Researcher: What is the target, and where does the antibody sit?

Modeller: It is the protein-tyrosine-phosphatase MKP1 from Arabidopsis thaliana. The antibody Fv covers a patch of helices, strands and loops.

Researcher: The target sequence is: ECSKVADHIYVGGDAVAKDKSILKNNGITHILNCVGFICPEYFKSDFCYRSLWLQDSPSEDITSILYDVFDYFEDVREQSGRIFVHCCQGVSRSTSLVIAYLMWREGQSFDDAFQYVKSARGIADPNMGFACQLLQCQKRVHA

The starting design is: VH: EVQLVESGGGLVQPGRSLRLSCTASGFTFSGSFMDWVRQAPGKGLEWVAEIRNKHEYYMTWYADSVKGRFTISRDDSKSIVYLQMNSLRTEDTALYYCARLFLHEMYMDVWGKGTTVTVSS VL: DIQMTQSPSSVSASVGDRVTITCRASQDVTSYLNWYQQKPGKAPKLLIYYASNLQSGVPSRFSGSGSGTDFTLTISSLQPEDFASYFCQQGWSTPLTFGGGTKVEME

Predicted starting complex, target first:
């Protein structure tokens, strides 16, 4: 399922990532692939891709890449594009990045951003390590 | 006024090279995707090449008919896109247009007037 | 590659006529179908994008319809400046491909 979780941001899993019709019907122009070594860039000539290598593990450090991800989300918004952010199932890695972005861009607390994303995508469930990392960096991203 | 102006066309012998230039004005060139499209005499339009912007690492794509022989490039500081055409063949004879691509629906909203390339002995 | 087939290749019409041009894609392109007008000696000019959206500055007598594989460009009341060639173009997959064109000429 392809879920709209913010004005220009959509989230899903690999099943959506490999379905050109769903991507095009949602007006997707850019794809952020959180699992680049697992999932290929299925339609490289038809979309703009950026790939990350994130494990769905409590020990994976996502805070080190957040501002690069925020810059990319802003670049897409400034081009009036729509970005599809995915991992394998669209549950933990992709949703964690969007939650962090809402915390940074909208000034939301982790809890408010998580509830916002979860209301749009009910299966959103960052792993405990990602949730802890986002809680711990809340003041930094609000700065 | 948004404008694209091509130059560099001419008469050349098969096997020779030619470089086309396209100068852009009136819009933010550095953020745009730029394409070359050609039209052989009395024929339809054929997409030739595309170059993406800096955010997309200036990635390029080519029609199979020109791959390996043509190179698209750009200079954002001068707002110019180039098409280097090597190993020219008679079937490359065409009017070459420069166009701005709009990525949402993949259409070309701004076209130049074209520059003519004639390849004959 | 997606092949685009236009028909008719030419049509003779008078000012005031309703003109219909069709375009067929060799595979489903959803609504990623654009229309261009090209007058003799001039560059193509975008008329319609995404099957049915009128480009800014294009007269309302032009309209586009269709989705999937079958598309139509309609000129509701032909004007003297509309005698030109018309091309469809799919935006679904690279390489971008164009129809062979339809020449609209004075009867």
């Amino acid at each position: 399922e392809c879920s709209k979780v913010a004005d220009h941001i959509y989230v899903g899993g690999d099943a959506v990532a490999k379905d050109k019709s769903i991507l095009k019907n949602n007006g997707i122009t850019h794809i952020l692939n959180c699992v680049g070594f697992i999932c290929p860039e299925y339609f490289k000539s038809d979309f703009c891709y950026r790939s990350l290598w994130l494990q769905d593990s409590p020990s994976e450090d996502i805070t080190s890449i957040l501002y690069d991800v925020f810059d990319y989300f802003e670049d897409v918004r400034e081009q009036s594009g729509r970005i599809f952010v995915h991992c394998c199932q669209g549950v933990s890695r992709s949703t964690s990045l969007v939650i962090a972005y809402l915390m940074w861009r909208e000034g939301q607390s982790f809890d408010d951003a998580f509830q916002y994303v979860k209301s749009a995508r009910g299966i959103a469930d960052p792993n405990m390590g990602f949730a802890c990392q986002l809680l711990q960096c809340q003041k930094r991203v609000h700065a | 006024e948004v404008q694209l102006v091509e130059s560099g066309g001419g008469l050349v012998q098969p096997g020779r090279s030619l470089r086309l230039s396209c100068t852009a004005s009136g819009f933010t060139f550095s953020g745009s995707f730029m394409d070359w499209v050609r039209q052989a005499p009395g024929k339809g339009l054929e997409w030739v090449a595309e170059i993406r912007n800096k955010h997309e690492y200036y990635m390029t794509w080519y029609a199979d008919s020109v791959k390996g022989r043509f190179t698209i490039s750009r200079d954002d500081s001068k707002s110019i896109v180039y098409l280097q055409m090597n190993s020219l063949r008679t079937e490359d004879t065409a009017l070459y247009y420069c166009a701005r691509l709009f990525l949402h629906e993949m259409y070309m909203d701004v076209w130049g007037k074209g520059t003519t390339v004639t390849v004959s002995s | 590659d997606i092949q685009m087939t236009q028909s008719p290749s030419s049509v003779s019409a008078s000012v005031g006529d309703r003109v219909t041009i069709t375009c067929r894609a060799s595979q489903d392109v959803t609504s990623y179908l654009n229309w261009y007008q090209q007058k003799p000696g001039k560059a193509p000019k975008l008329l319609i994008y995404y099957a049915s959206n009128l480009q800014s500055g294009v007269p309302s007598r032009f309209s586009g319809s269709g989705s999937g594989t079958d598309f139509t460009l309609t000129i509701s009341s032909l004007q003297p400046e509309d005698f030109a060639s018309y091309f469809c173009q799919q935006g679904w997959s690279t390489p971008l491909t164009f129809g062979g064109g339809t020449k609209v000429e004075m009867e």

Modeller: Numbering is sequential along each chain. Every structure and binding effect here is computed, not measured. Each candidate is made from the incumbent, the best design so far, and compared with it.

Researcher: Heavy Met106 only grazes target Lys24. Gain, loss or no change from methionine 106 to lysine?

Modeller: No real change in predicted binding, so the incumbent stays. The lysine hydrogen-bonds to the backbone of target Ser45, but the cost of partly burying a charge may offset that.

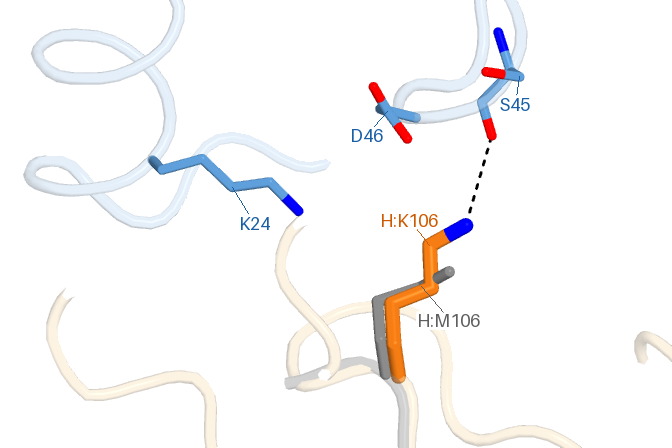
Heavy methionine 106 (gray) to lysine (orange), with target Lys24, Ser45 and Asp46 (blue). Each close-up shows one of several predicted models, with close polar atoms joined by dashes; the text counts only contacts that most of the models share.

Researcher: Light Trp92 lies against target Lys20, Ser21 and Lys24, and its backbone hydrogen-bonds to Lys20. Does tryptophan 92 to histidine raise, lower or preserve binding?

Modeller: It lowers predicted binding slightly. No reliable pose emerges, so it is only a guess that the smaller ring covers this helix less well.

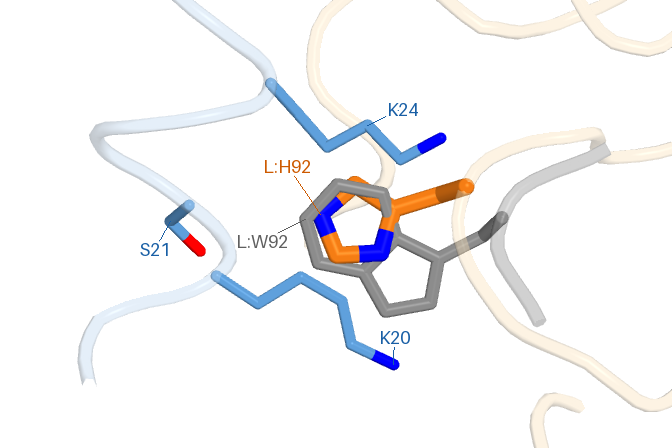
Light tryptophan 92 to histidine, with target Lys20, Ser21 and Lys24.

Researcher: Light Gly91 scarcely reaches target Lys24. Is glycine 91 to glutamine a downgrade from the incumbent?

Modeller: Yes, a large predicted downgrade. The antibody's placement becomes uncertain; perhaps the loop has no room for a side chain here.

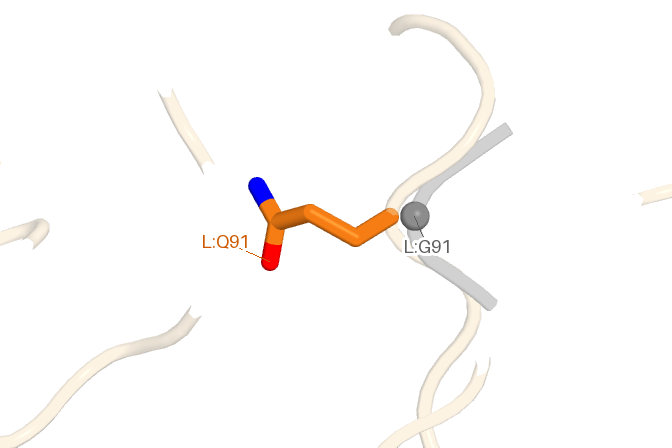
Light glycine 91 to glutamine, with the old binder overlaid on the new pose and no target residue near enough to draw.

Researcher: Back to heavy Met106, at the fringe of target Lys24. Gain, loss or no change from methionine 106 to tryptophan?

Modeller: A predicted gain, and this candidate becomes the incumbent. The tryptophan rests against target Asp46. Its broad ring probably fills space that the slimmer methionine and lysine leave open.

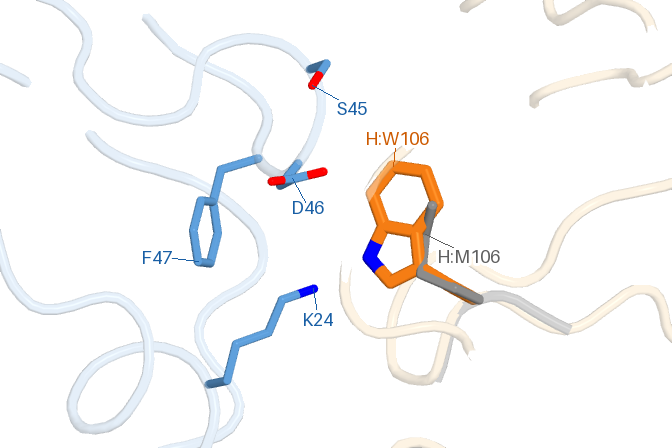
Heavy methionine 106 to tryptophan, with target Lys24, Ser45, Asp46 and Phe47.

Researcher: Heavy Asn53 just brushes target Gln79. Does asparagine 53 to histidine raise, lower or preserve binding?

Modeller: It preserves predicted binding and is not kept. Histidine is equally peripheral. Elsewhere, light Thr30 meets target Asn25 while heavy His55 leaves target Asp75, so small shifts may cancel.

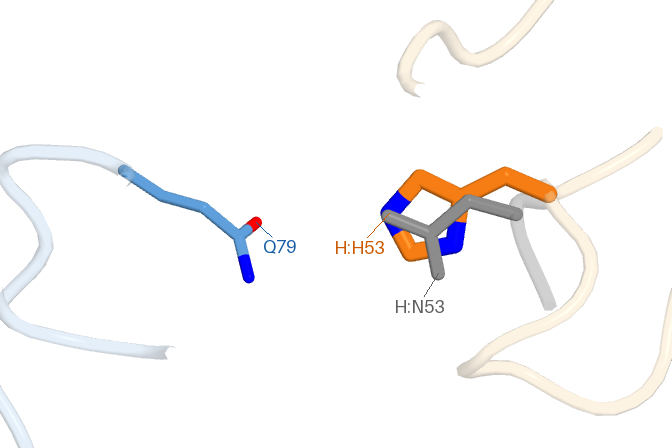
Heavy asparagine 53 to histidine, with target Gln79.

Researcher: Light Thr94 sits against target Ser45 and hydrogen-bonds to its backbone and to Asp46. Should threonine 94 to asparagine count as a downgrade?

Modeller: No, essentially a lateral move in the predictions, so threonine stays. Asparagine makes the same contacts, suggesting that either small polar side chain serves.

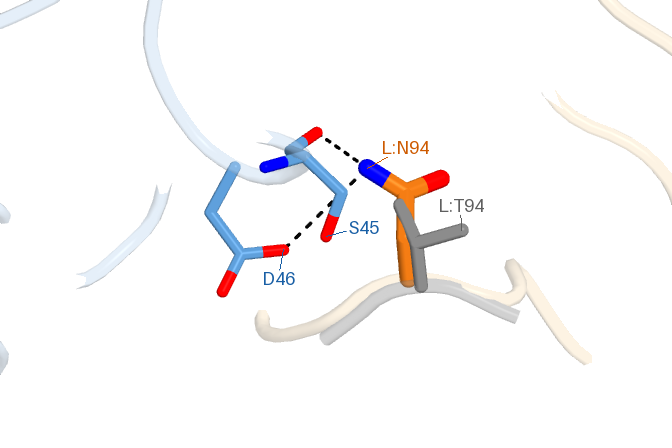
Light threonine 94 to asparagine, with target Ser45 and Asp46.

Researcher: Heavy His55 touches and hydrogen-bonds to target Asp75, while its backbone bonds to target Arg50. Gain, loss or no change from histidine 55 to lysine?

Modeller: A computed gain, carried forward. Lysine retains the backbone bond and forms a salt bridge with Asp75. A full positive charge likely suits that carboxylate better than a mostly neutral histidine does.

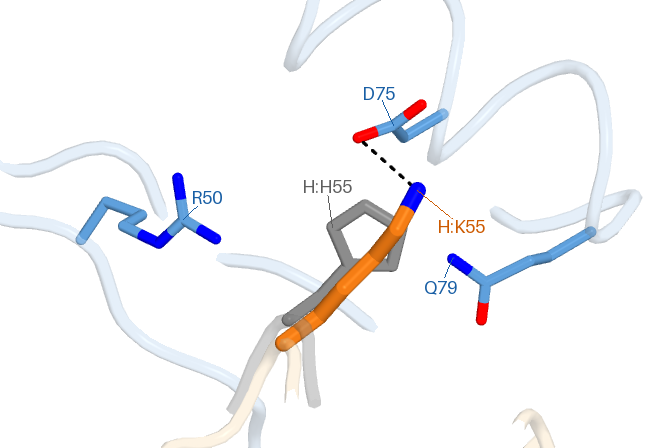
Heavy histidine 55 to lysine, with target Arg50, Asp75 and Gln79.

Researcher: Light Trp92 still covers target Lys20, Ser21 and Lys24. Does tryptophan 92 to isoleucine raise, lower or preserve binding?

Modeller: It lowers modelled binding. Isoleucine reaches both lysines but misses Ser21, and some heavy-chain contacts also go. A branched aliphatic group seems a poor substitute for a flat ring.

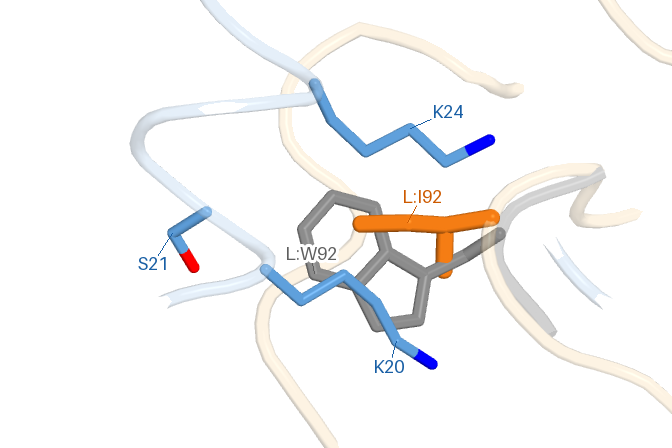
Light tryptophan 92 to isoleucine, with target Lys20, Ser21 and Lys24.

Researcher: Light Gly91 remains in marginal contact with target Lys24. Is glycine 91 to tryptophan a downgrade, an upgrade or a lateral move?

Modeller: A large predicted downgrade, although its backbone now hydrogen-bonds to Lys24. The contacts do not explain the loss. Taken with glutamine, it suggests the loop needs glycine's small size or backbone freedom.

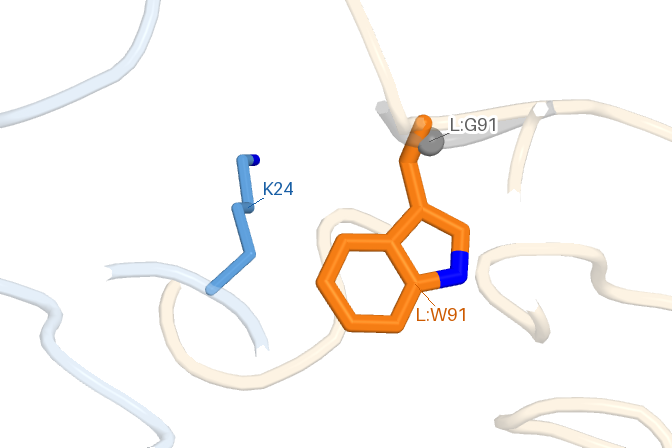
Light glycine 91 to tryptophan, with target Lys24.

Researcher: Take light Trp92 again, against target Lys20, Ser21 and Lys24. Gain, loss or no change from tryptophan 92 to tyrosine?

Modeller: A predicted gain, giving a new incumbent. Tyrosine keeps those contacts and adds a hydrogen bond to the Ser21 backbone. It plausibly offers more ring surface than histidine, a flat face that isoleucine lacks, and a better polar fit than tryptophan.

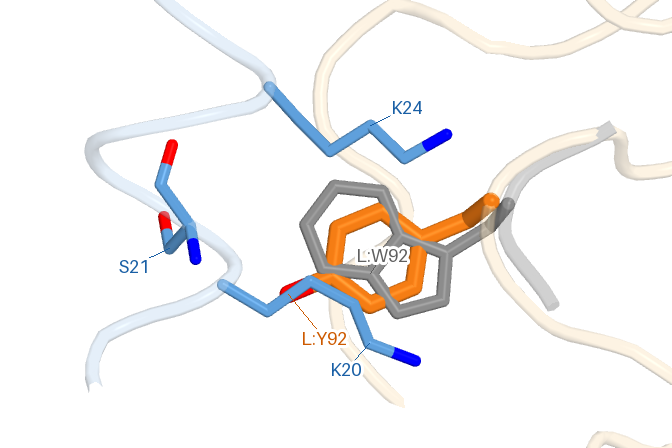
Light tryptophan 92 to tyrosine, with target Lys20, Ser21 and Lys24.

Researcher: Heavy His104 leans on target Thr29 and Ser80 and hydrogen-bonds to the backbones of Gln79 and Ser80. Does histidine 104 to leucine raise, lower or preserve binding?

Modeller: It preserves computed binding, and histidine stays. Leucine keeps the packing without the hydrogen bonds, so filling this space may be what matters most.

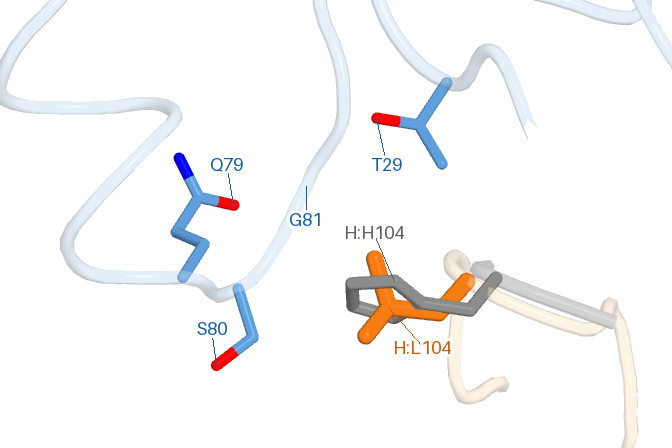
Heavy histidine 104 to leucine, with target Thr29, Gln79, Ser80 and Gly81.

Researcher: Heavy Leu103 also touches target Thr29. Should leucine 103 to lysine be considered a downgrade?

Modeller: Yes, the predicted downgrade is large. There is no dependable pose to read contacts from, but burying a charge where leucine sits could be costly.

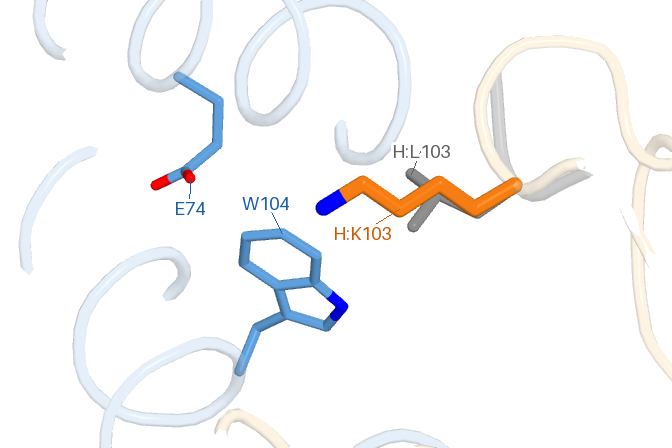
Heavy leucine 103 to lysine, with the old binder overlaid on the new pose and target Glu74 and Trp104 drawn.

Researcher: Light Thr30 now rests against target Asn25. Gain, loss or no change from threonine 30 to asparagine?

Modeller: No appreciable change is predicted, so the incumbent stands. Asparagine hydrogen-bonds to Asn25, while light Tyr92 loses its hold on target Ser21, among other shifts. The trade appears even.

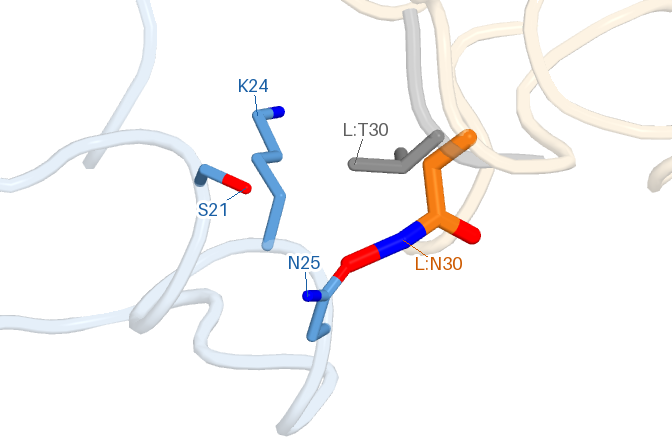
Light threonine 30 to asparagine, with target Ser21, Lys24 and Asn25.

Researcher: Returning to heavy Leu103 on target Thr29, does leucine 103 to tyrosine raise, lower or preserve binding?

Modeller: It preserves predicted binding, and leucine remains. Tyrosine instead meets target His30 and Cys48 and hydrogen-bonds to Gln79, while heavy His104 loses its bonds to the target backbone. The position apparently tolerates bulk better than positive charge.

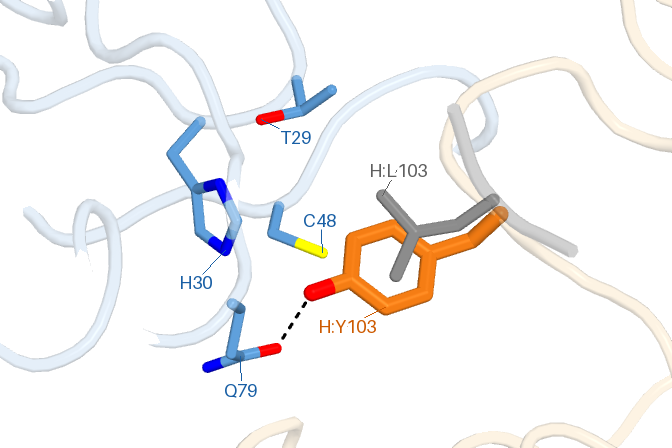
Heavy leucine 103 to tyrosine, with target Thr29, His30, Cys48 and Gln79.

Researcher: Which design is best overall?

Modeller: The one combining three mutations: heavy methionine 106 to tryptophan, heavy histidine 55 to lysine and light tryptophan 92 to tyrosine. Its predicted binding is far better than the starting design's, with moderate confidence in the interface.

Its sequence is: VH: EVQLVESGGGLVQPGRSLRLSCTASGFTFSGSFMDWVRQAPGKGLEWVAEIRNKKEYYMTWYADSVKGRFTISRDDSKSIVYLQMNSLRTEDTALYYCARLFLHEWYMDVWGKGTTVTVSS VL: DIQMTQSPSSVSASVGDRVTITCRASQDVTSYLNWYQQKPGKAPKLLIYYASNLQSGVPSRFSGSGSGTDFTLTISSLQPEDFASYFCQQGYSTPLTFGGGTKVEME

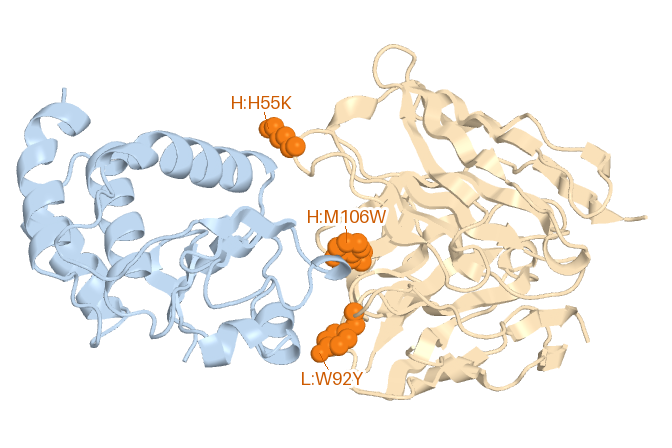
The whole final complex, with the target pale blue, the binder pale orange and side chains that differ from the start as orange spheres.

Researcher: What does this target want from a binder?

Modeller: The predictions favor a large aromatic at heavy 106 against target Asp46, a positive charge at heavy 55 beside target Asp75, and tyrosine at light 92 across target Lys20, Ser21 and Lys24. Small polar residues suit light 30 and 94, and sizeable uncharged ones suit heavy 103 and 104.

Heavy Arg52 bonds to the target backbone around Lys44 and Ser45, heavy Trp61 lies against those residues, and heavy Phe33 covers target Cys48, though no candidate tests these positions. The predictions argue against bulk at light 91, lysine at heavy 103, and giving up the broad ring at light 92.